# Reshaping a minibinder for holo-[acyl-carrier-protein] synthase

Our target is holo-[acyl-carrier-protein] synthase from Pseudomonadota.

Target sequence: MIIGIGTDICEINRIQPGAGFANKILSEAELEILQSKKNKQAYLAKRFAVKEAVSKAFGCGIGAKIAFKDITVLNDEFGAPFITISDNAKAKLPEFSNIHVSISDEKNYAIAYVVVERI

Starting minibinder, our first template: HVDPDELREARELVARLRRLARDAARRGLPDIRFDVLGYSVEDGLLVADLRARDSSGREYPARSFPILRSH

In silico complex, binder last:
């Protein structure tokens, strides 16, 4: 059963390039990965778009129930994105089984598509 | 009011979102289709109002998605 769907579109050039914004948006695991990225702005834009889309899929937006750092976006061995949610945020959110994420590989925009299921 | 060039760009971005959803369905994820309910400008941003439907015909609430900053 699909319990929520979220999308977001983020223009890469409008992402603030400084470390302050990165520290607000990224989890610790993501901050470590950021260090090795050649295009840090695109990496950050993609994570921002995904995290906004996740919050929309849960119907709450970023705030009291789920913060940016509660969401971690990683890639598996095949390069496919996947999402983990902190235990603290899980306690505040509706019960879910799976979060599906797709991220566009666009030059000027990060487009995120998220589906939340409960089986 | 919406500038015609910004509206064209917004439609292209929605088309790219639809492609993303179709590609996900080909990989075995849920098949989701998006209807455009309208476009508006809110706080200097062009916003597309979308409605998602799954393969069973179930509709999900419209979501406002900022796409472009209006100039």
């Amino acid at each position: 059963m699909i319990i929520g769907i979220g999308t977001d579109i983020c223009e890469i050039n409008r992402i603030q390039p400084g470390a302050g914004f990165a520290n607000k948006i990224l989890s610790e695991a993501e901050l470590e990965i950021l260090q090795s990225k050649k295009n840090k702005q695109a990496y950050l834009a993609k994570r921002f778009a995904v995290k906004e889309a996740v919050s929309k899929a849960f119907g709450c937006g970023i705030g009291a129930k789920i913060a940016f750092k509660d969401i971690t976006v990683l890639n598996d061995e095949f390069g496919a994105p996947f999402i983990t949610i902190s235990d603290n945020a899980k306690a505040k959110l509706p019960e879910f089984s799976n979060i599906h994420v797709s991220i566009s590989d666009e030059k000027n925009y990060a487009i995120a598509y998220v589906v939340v299921e409960r089986i | 009011h919406v500038d015609p060039d910004e509206l064209r760009e917004a439609r292209e971005l929605v088309a790219r979102l639809r492609r993303l959803a179709r590609d996900a369905a080909r990989r075995g994820l849920p098949d989701i289709r998006f209807d455009v309910l309208g476009y508006s400008v809110e706080d200097g941003l062009l916003v597309a109002d979308l409605r998602a439907r799954d393969s069973s015909g179930r509709e999900y609430p419209a979501r406002s998605f900022p796409i472009l900053r209006s100039h």

All structures and binding effects here are computed predictions, with no experimental measurements behind them.

## Arg16His, Leu17Arg and Leu29His

We begin with Arg16His, Leu17Arg and Leu29His, which together are predicted to impair binding severely. In the template, binder Arg16 forms a salt bridge with target Glu106, its helix neighbor Leu17 rests on target Thr7, Ile111 and Tyr113, and the binder's loop residue Leu29 meets target His100.

The variant cannot be placed reliably, so we can only infer the cause: it removes a charge that has a partner and adds one against a largely nonpolar surface.

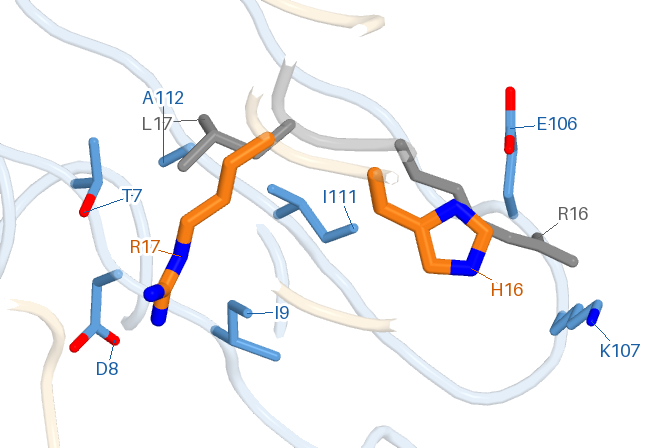
Arg16His and Leu17Arg, with old side chains gray, new ones orange, and target residues including Thr7, Glu106 and Ile111 blue. These views use one predicted model apiece and draw its polar contacts as dashes; only those that persist from model to model count as bonds in the text.

## Glu9Pro, Leu13Gln and Phe34Arg

Predicted binding falls sharply with Glu9Pro, Leu13Gln and Phe34Arg. The template's helix holds target Tyr109 through a hydrogen bond from Glu9 and packing from Leu13, while its first strand lays Phe34 across target Ile5, Thr7 and Tyr113.

No trustworthy complex emerges. Proline may distort the helix, and the other swaps put polar groups where hydrophobic side chains sit.

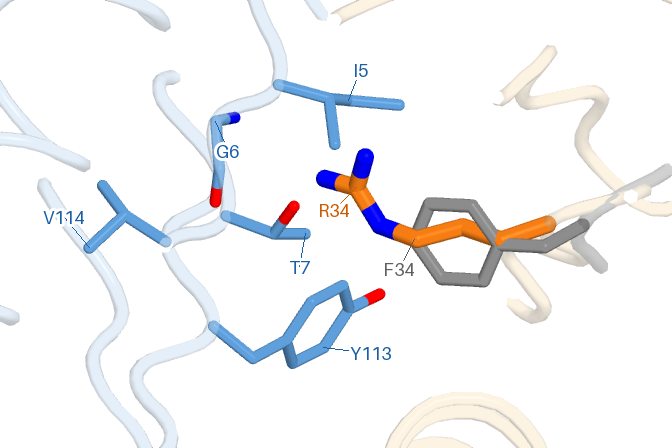
Phe34Arg, laid onto the template's pose, near target Ile5, Thr7 and Tyr113.

## Leu17Gln, Phe65Ile and Pro66Phe

Next come Leu17Gln, Phe65Ile and Pro66Phe, predicted to impair binding greatly. Binder Phe65 and Pro66, on the fourth strand, only graze the area around target Asp8 and Lys56, and the variant's placement is uncertain.

Both polar replacements of binder Leu17 accompany large losses, suggesting that the patch around target Ile111 prefers a hydrocarbon, though neither swap is tested alone.

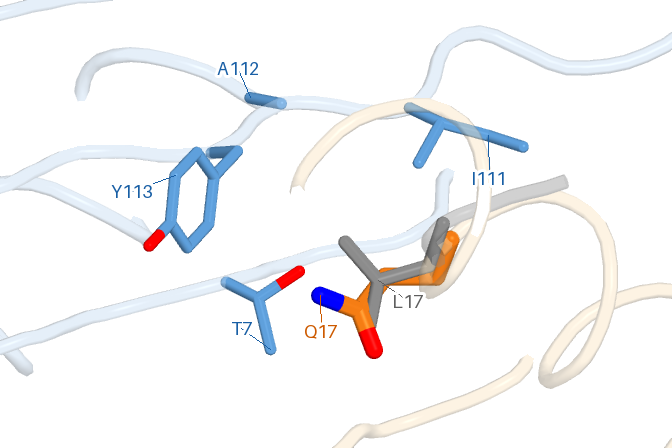
Leu17Gln beside target Thr7, Ile111 and Tyr113.

## Arg58Tyr, Tyr60Arg and Ile67Leu

Combining Arg58Tyr, Tyr60Arg and Ile67Leu is predicted to impair binding badly. On the binder's third strand, Tyr58 takes over Tyr60's packing against target Ile2 and Ile5, but Arg58's hydrogen bond to the target Ile2 backbone goes, and Arg60 makes little contact.

Binder Leu67 does settle onto target Ile9. Perhaps the aromatic ring serves better at position 60 than two residues away.

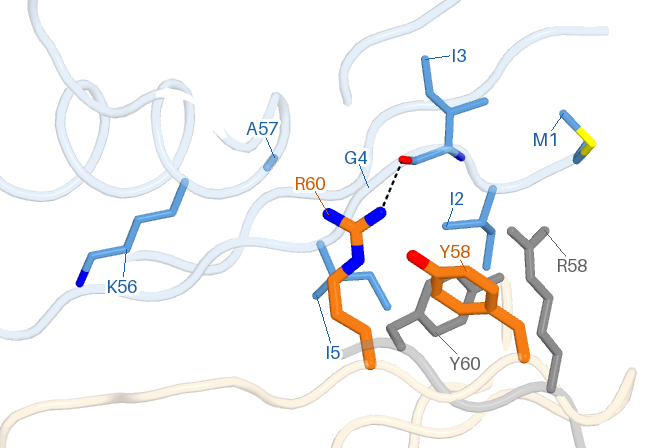
Tyr60Arg and Arg58Tyr near target Ile2, Ile3, Gly4 and Ile5.

## Glu9Leu, Leu20Asn and Phe65Met

With Glu9Leu, Leu20Asn and Phe65Met, modelled binding is much weaker. Binder Leu20 spreads from the helix over target Ser102, Ile103, Ile111 and Tyr113, whereas polar asparagine packs only against target Ser104. Binder Leu9 still touches target Tyr109 but loses the hydrogen bond.

Binder Met65 gains packing along target Thr7, Asp8 and Ile9, apparently too little to compensate.

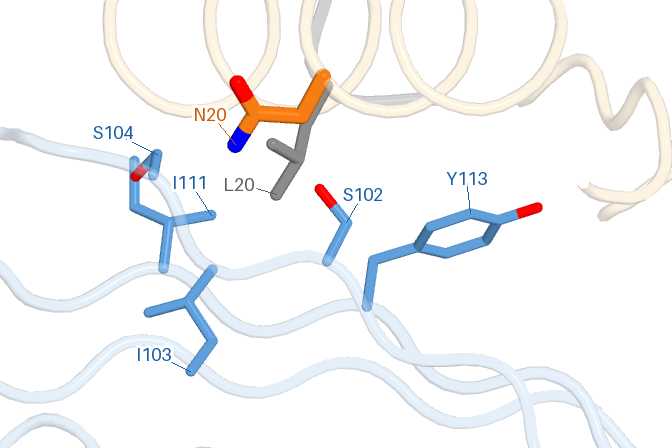
Leu20Asn among target Ser102, Ser104, Ile111 and Tyr113.

## Glu9Arg, Arg16His and Ser55Ala

Glu9Arg, Arg16His and Ser55Ala leave predicted binding essentially unchanged, and we keep the template. The hydrogen bond to target Tyr109 and the salt bridge to target Glu106 both vanish, although binder His16 still leans on target Ile111. Binder position 55 has no lasting contact either way.

So those polar links look dispensable here, which shifts suspicion in our first variant toward Leu17Arg or Leu29His.

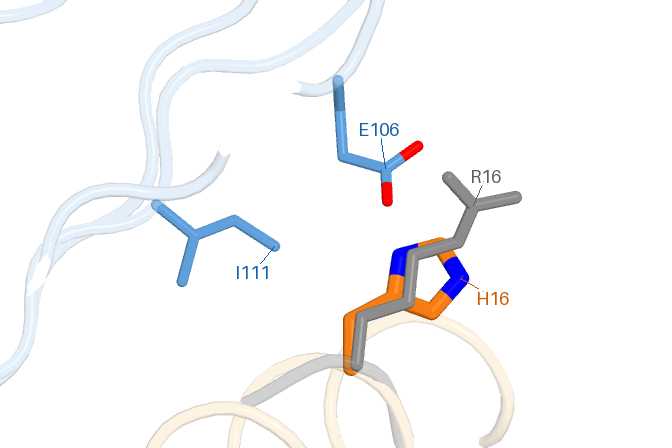
Arg16His next to target Glu106 and Ile111.

## Leu50Tyr, Leu68Ala and Arg69Pro

The variant carrying Leu50Tyr, Leu68Ala and Arg69Pro is predicted to impair binding. On the binder's second strand, Tyr50 gains a hydrogen bond to target Thr7, and near the binder's end, Pro69 removes a positive charge beside target Arg14.

Both sound helpful. But binder Ala68 gives up leucine's packing on target Tyr109, and that loss, or proline's constraint on the strand, may outweigh them.

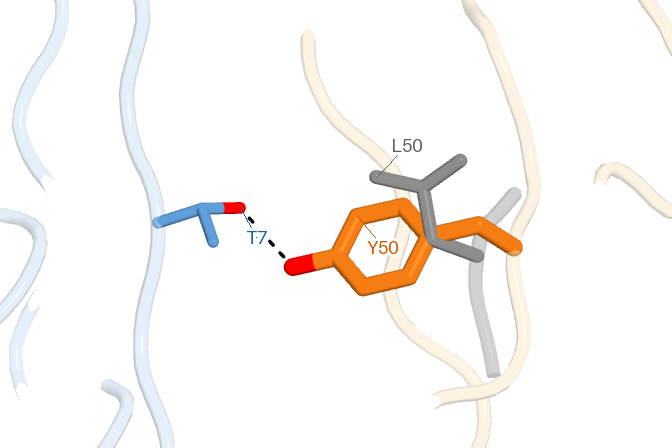
Leu50Tyr beside target Thr7.

## Ala24Ile, Asp54Glu and Tyr60Ala

Now take Ala24Ile, Asp54Glu and Tyr60Ala, which are predicted to impair binding heavily. Binder Ile24 adds packing around target His100, Tyr113 and Val115, while binder Glu54 finds no steady partner.

Meanwhile, trimming binder Tyr60 strips the cover from target Ile2 and Ile5. That fits a need for the ring, though the bulkier helix might also disturb nearby packing.

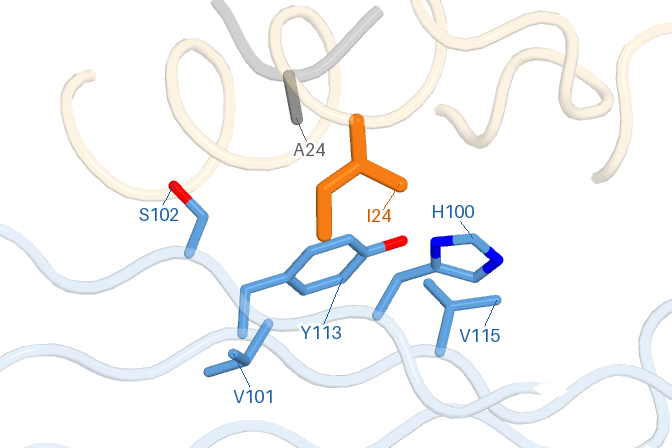
Ala24Ile facing target His100, Ser102, Tyr113 and Val115.

## Leu13Tyr, Leu20Gly and Phe34Arg

A large drop in predicted binding follows Leu13Tyr, Leu20Gly and Phe34Arg. With no dependable pose, we reason from the template. Glycine erases binder Leu20's broad contact and may loosen the helix, tyrosine may crowd target Ile9 and Tyr109, and arginine again brings charge toward target Ile5.

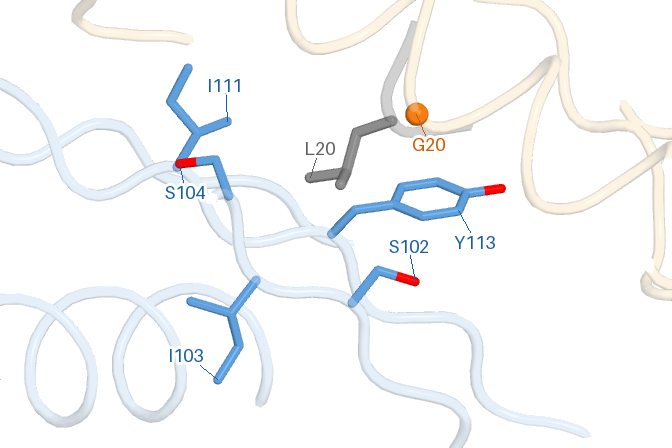
Leu20Gly, laid onto the template's pose, near target Ser102, Ile111 and Tyr113.

## Leu29Met, Ser64Asp and Ser70Leu

Leu29Met, Ser64Asp and Ser70Leu are predicted to improve binding, and this variant becomes the template. All three sit in binder loops. The longer, flexible Met29 keeps target His100 and also reaches target Val101 and Tyr113. Binder Asp64 makes a backbone hydrogen bond to target Lys56, while binder Leu70 has no stable contact.

Elsewhere, binder Arg16 gains hydrogen bonds to target Ser104 and the backbones of target Glu106 and Tyr109. The helix may be seated better, but no single swap can claim the gain.

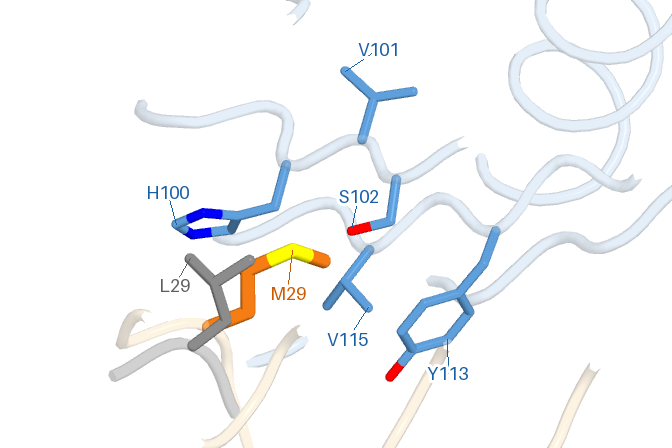
Leu29Met beside target His100, Val101 and Tyr113.

## Ser40Arg, Ala62Ile and Leu68Pro

On this new template, Ser40Arg, Ala62Ile and Leu68Pro are predicted to impair binding. Binder Ile62 gains contact with target Ile5 and Thr7, binder Pro68 meets target Ile9, Glu11 and Tyr109, and binder Arg40 stays out of the interface.

However, binder Arg16 loses its new hydrogen bonds. Added packing in one place may come at the cost of fit in another.

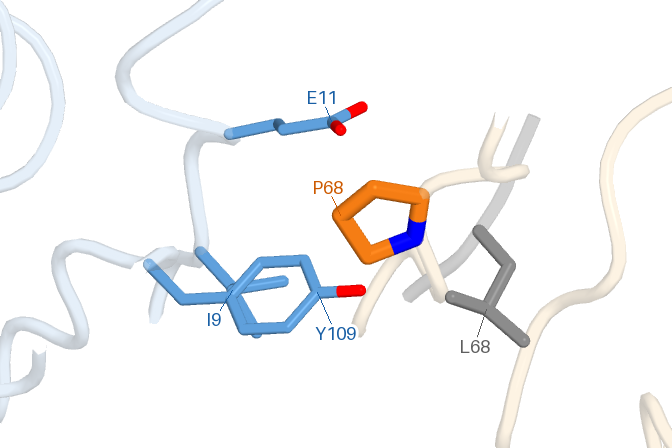
Leu68Pro near target Ile9, Glu11 and Tyr109.

## Leu17Phe, Met29Ile and Arg58Gln

Expected binding weakens with Leu17Phe, Met29Ile and Arg58Gln. Binder Phe17 adds contact with target Tyr113, but binder Ile29 trades target Val101 and Tyr113 for Val115, and binder Gln58 drops the hydrogen bond to the target Ile2 backbone. Branched isoleucine may lack methionine's reach, even though both are hydrophobic.

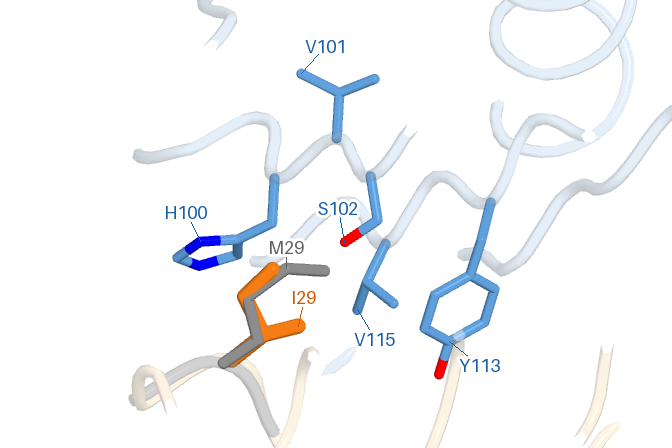
Met29Ile among target His100, Val101, Tyr113 and Val115.

## Leu13Glu, Ile32Leu and Ala52Ser

Together, Leu13Glu, Ile32Leu and Ala52Ser are predicted to impair binding drastically. The contacts hardly explain it: binder Glu13 still meets target Ile9 and Tyr109, binder Leu32 adds target Ile2, and binder Ser52 remains marginal, though binder Phe34 slips off target Ile5.

One plausible cost is taking glutamate's charge out of water to sit against nonpolar side chains.

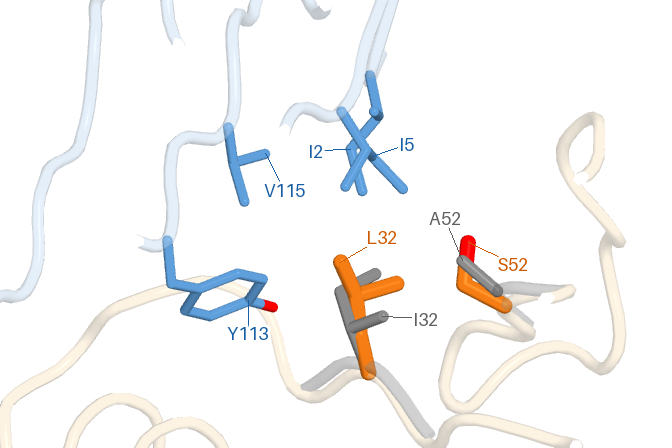
Ile32Leu and Ala52Ser near target Ile2, Ile5 and Tyr113.

## Glu9Lys, Asp54Asn and Arg69Ala

The swaps Glu9Lys, Asp54Asn and Arg69Ala are predicted to impair binding. Binder Lys9 lies against target Tyr109 without the hydrogen bond, binder Asn54 still only brushes target Ile2, and binder Arg16 loses its bond to the target Glu106 backbone.

Binder Ala69 removes the like charge near target Arg14, again with no net benefit. Since an earlier variant tolerates arginine at binder position 9, we cannot simply blame lysine's charge.

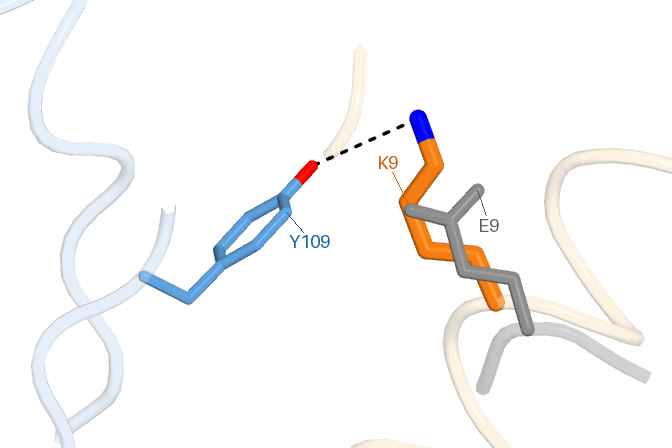
Glu9Lys beside target Tyr109.

## Ile32Val, Ala62Ile and Phe65Leu

Ile32Val, Ala62Ile and Phe65Leu are predicted to improve binding greatly, and all three enter the template. Binder Val32 keeps target Ile5 but releases target Tyr113. Binder Leu65 keeps only target Thr7, where phenylalanine also covers target Asp8, Ile9 and Ile111, and binder Ile62 just skims target Ile5 and Thr7.

The gains appear elsewhere: binder Tyr60 hydrogen-bonds to the target Ile2 backbone, and binder Ile67 closes on target Ile9. Smaller side chains may let the sheet settle differently, but the contacts don't explain so large an effect.

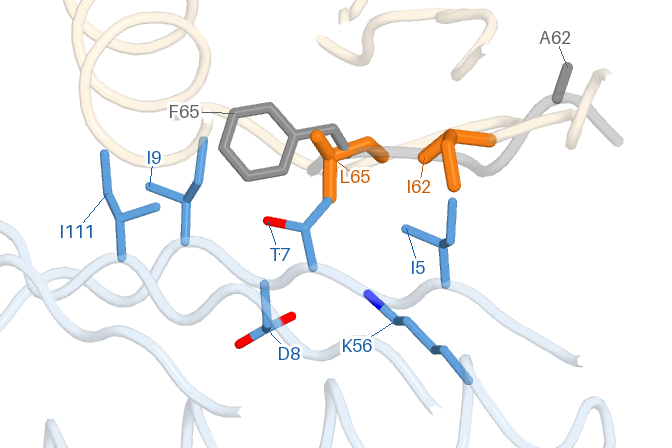
Phe65Leu and Ala62Ile near target Ile5, Thr7, Asp8 and Ile9.

## Leu13Glu, Met29Phe and Asp54Asn

With Leu13Glu, Met29Phe and Asp54Asn, predicted binding deteriorates steeply, and no reliable pose is found. Glutamate again replaces the leucine facing target Ile9 and Tyr109, and rigid phenylalanine may not fit where methionine lies along target His100, Val101 and Tyr113. Binder Asp54 has little contact to lose.

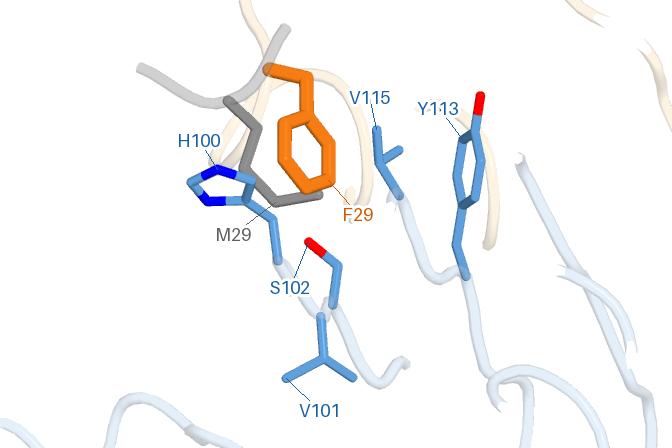
Met29Phe beside target His100, Val101 and Tyr113.

## What this target wants

The best design carries Leu29Met, Ile32Val, Ala62Ile, Ser64Asp, Phe65Leu and Ser70Leu, and is predicted to bind far better than the start.

Its sequence: HVDPDELREARELVARLRRLARDAARRGMPDVRFDVLGYSVEDGLLVADLRARDSSGREYPIRDLPILRLH

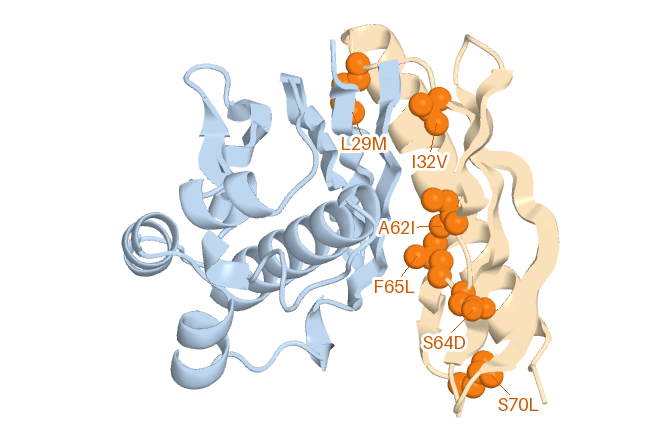
The final complex, with the target pale blue, the binder pale orange and side chains that differ from the start as orange spheres.

Because the swaps come in groups, our lessons about single positions are inferences. The predictions favor a binder helix with leucines at 13, 17 and 20, covering the target's strands around Ile9, Tyr109, Ile111 and Tyr113. Beside them, they favor flexible methionine at binder position 29, near target His100. Binder Arg16 supplies polar links around target Glu106, although its salt bridge looks replaceable in the starting design.

On the binder's sheet, the predictions favor aromatic Phe34 against target Tyr113 and Tyr60 against target Ile2 and Ile5, together with the aliphatic set of Val32, Ile62 and Leu65. They disfavor charged or polar replacements for those helix leucines, glycine at 20, arginine at 34 and loss of the ring at 60. Above all, they favor preserving this hydrophobic face over adding contacts at its expense.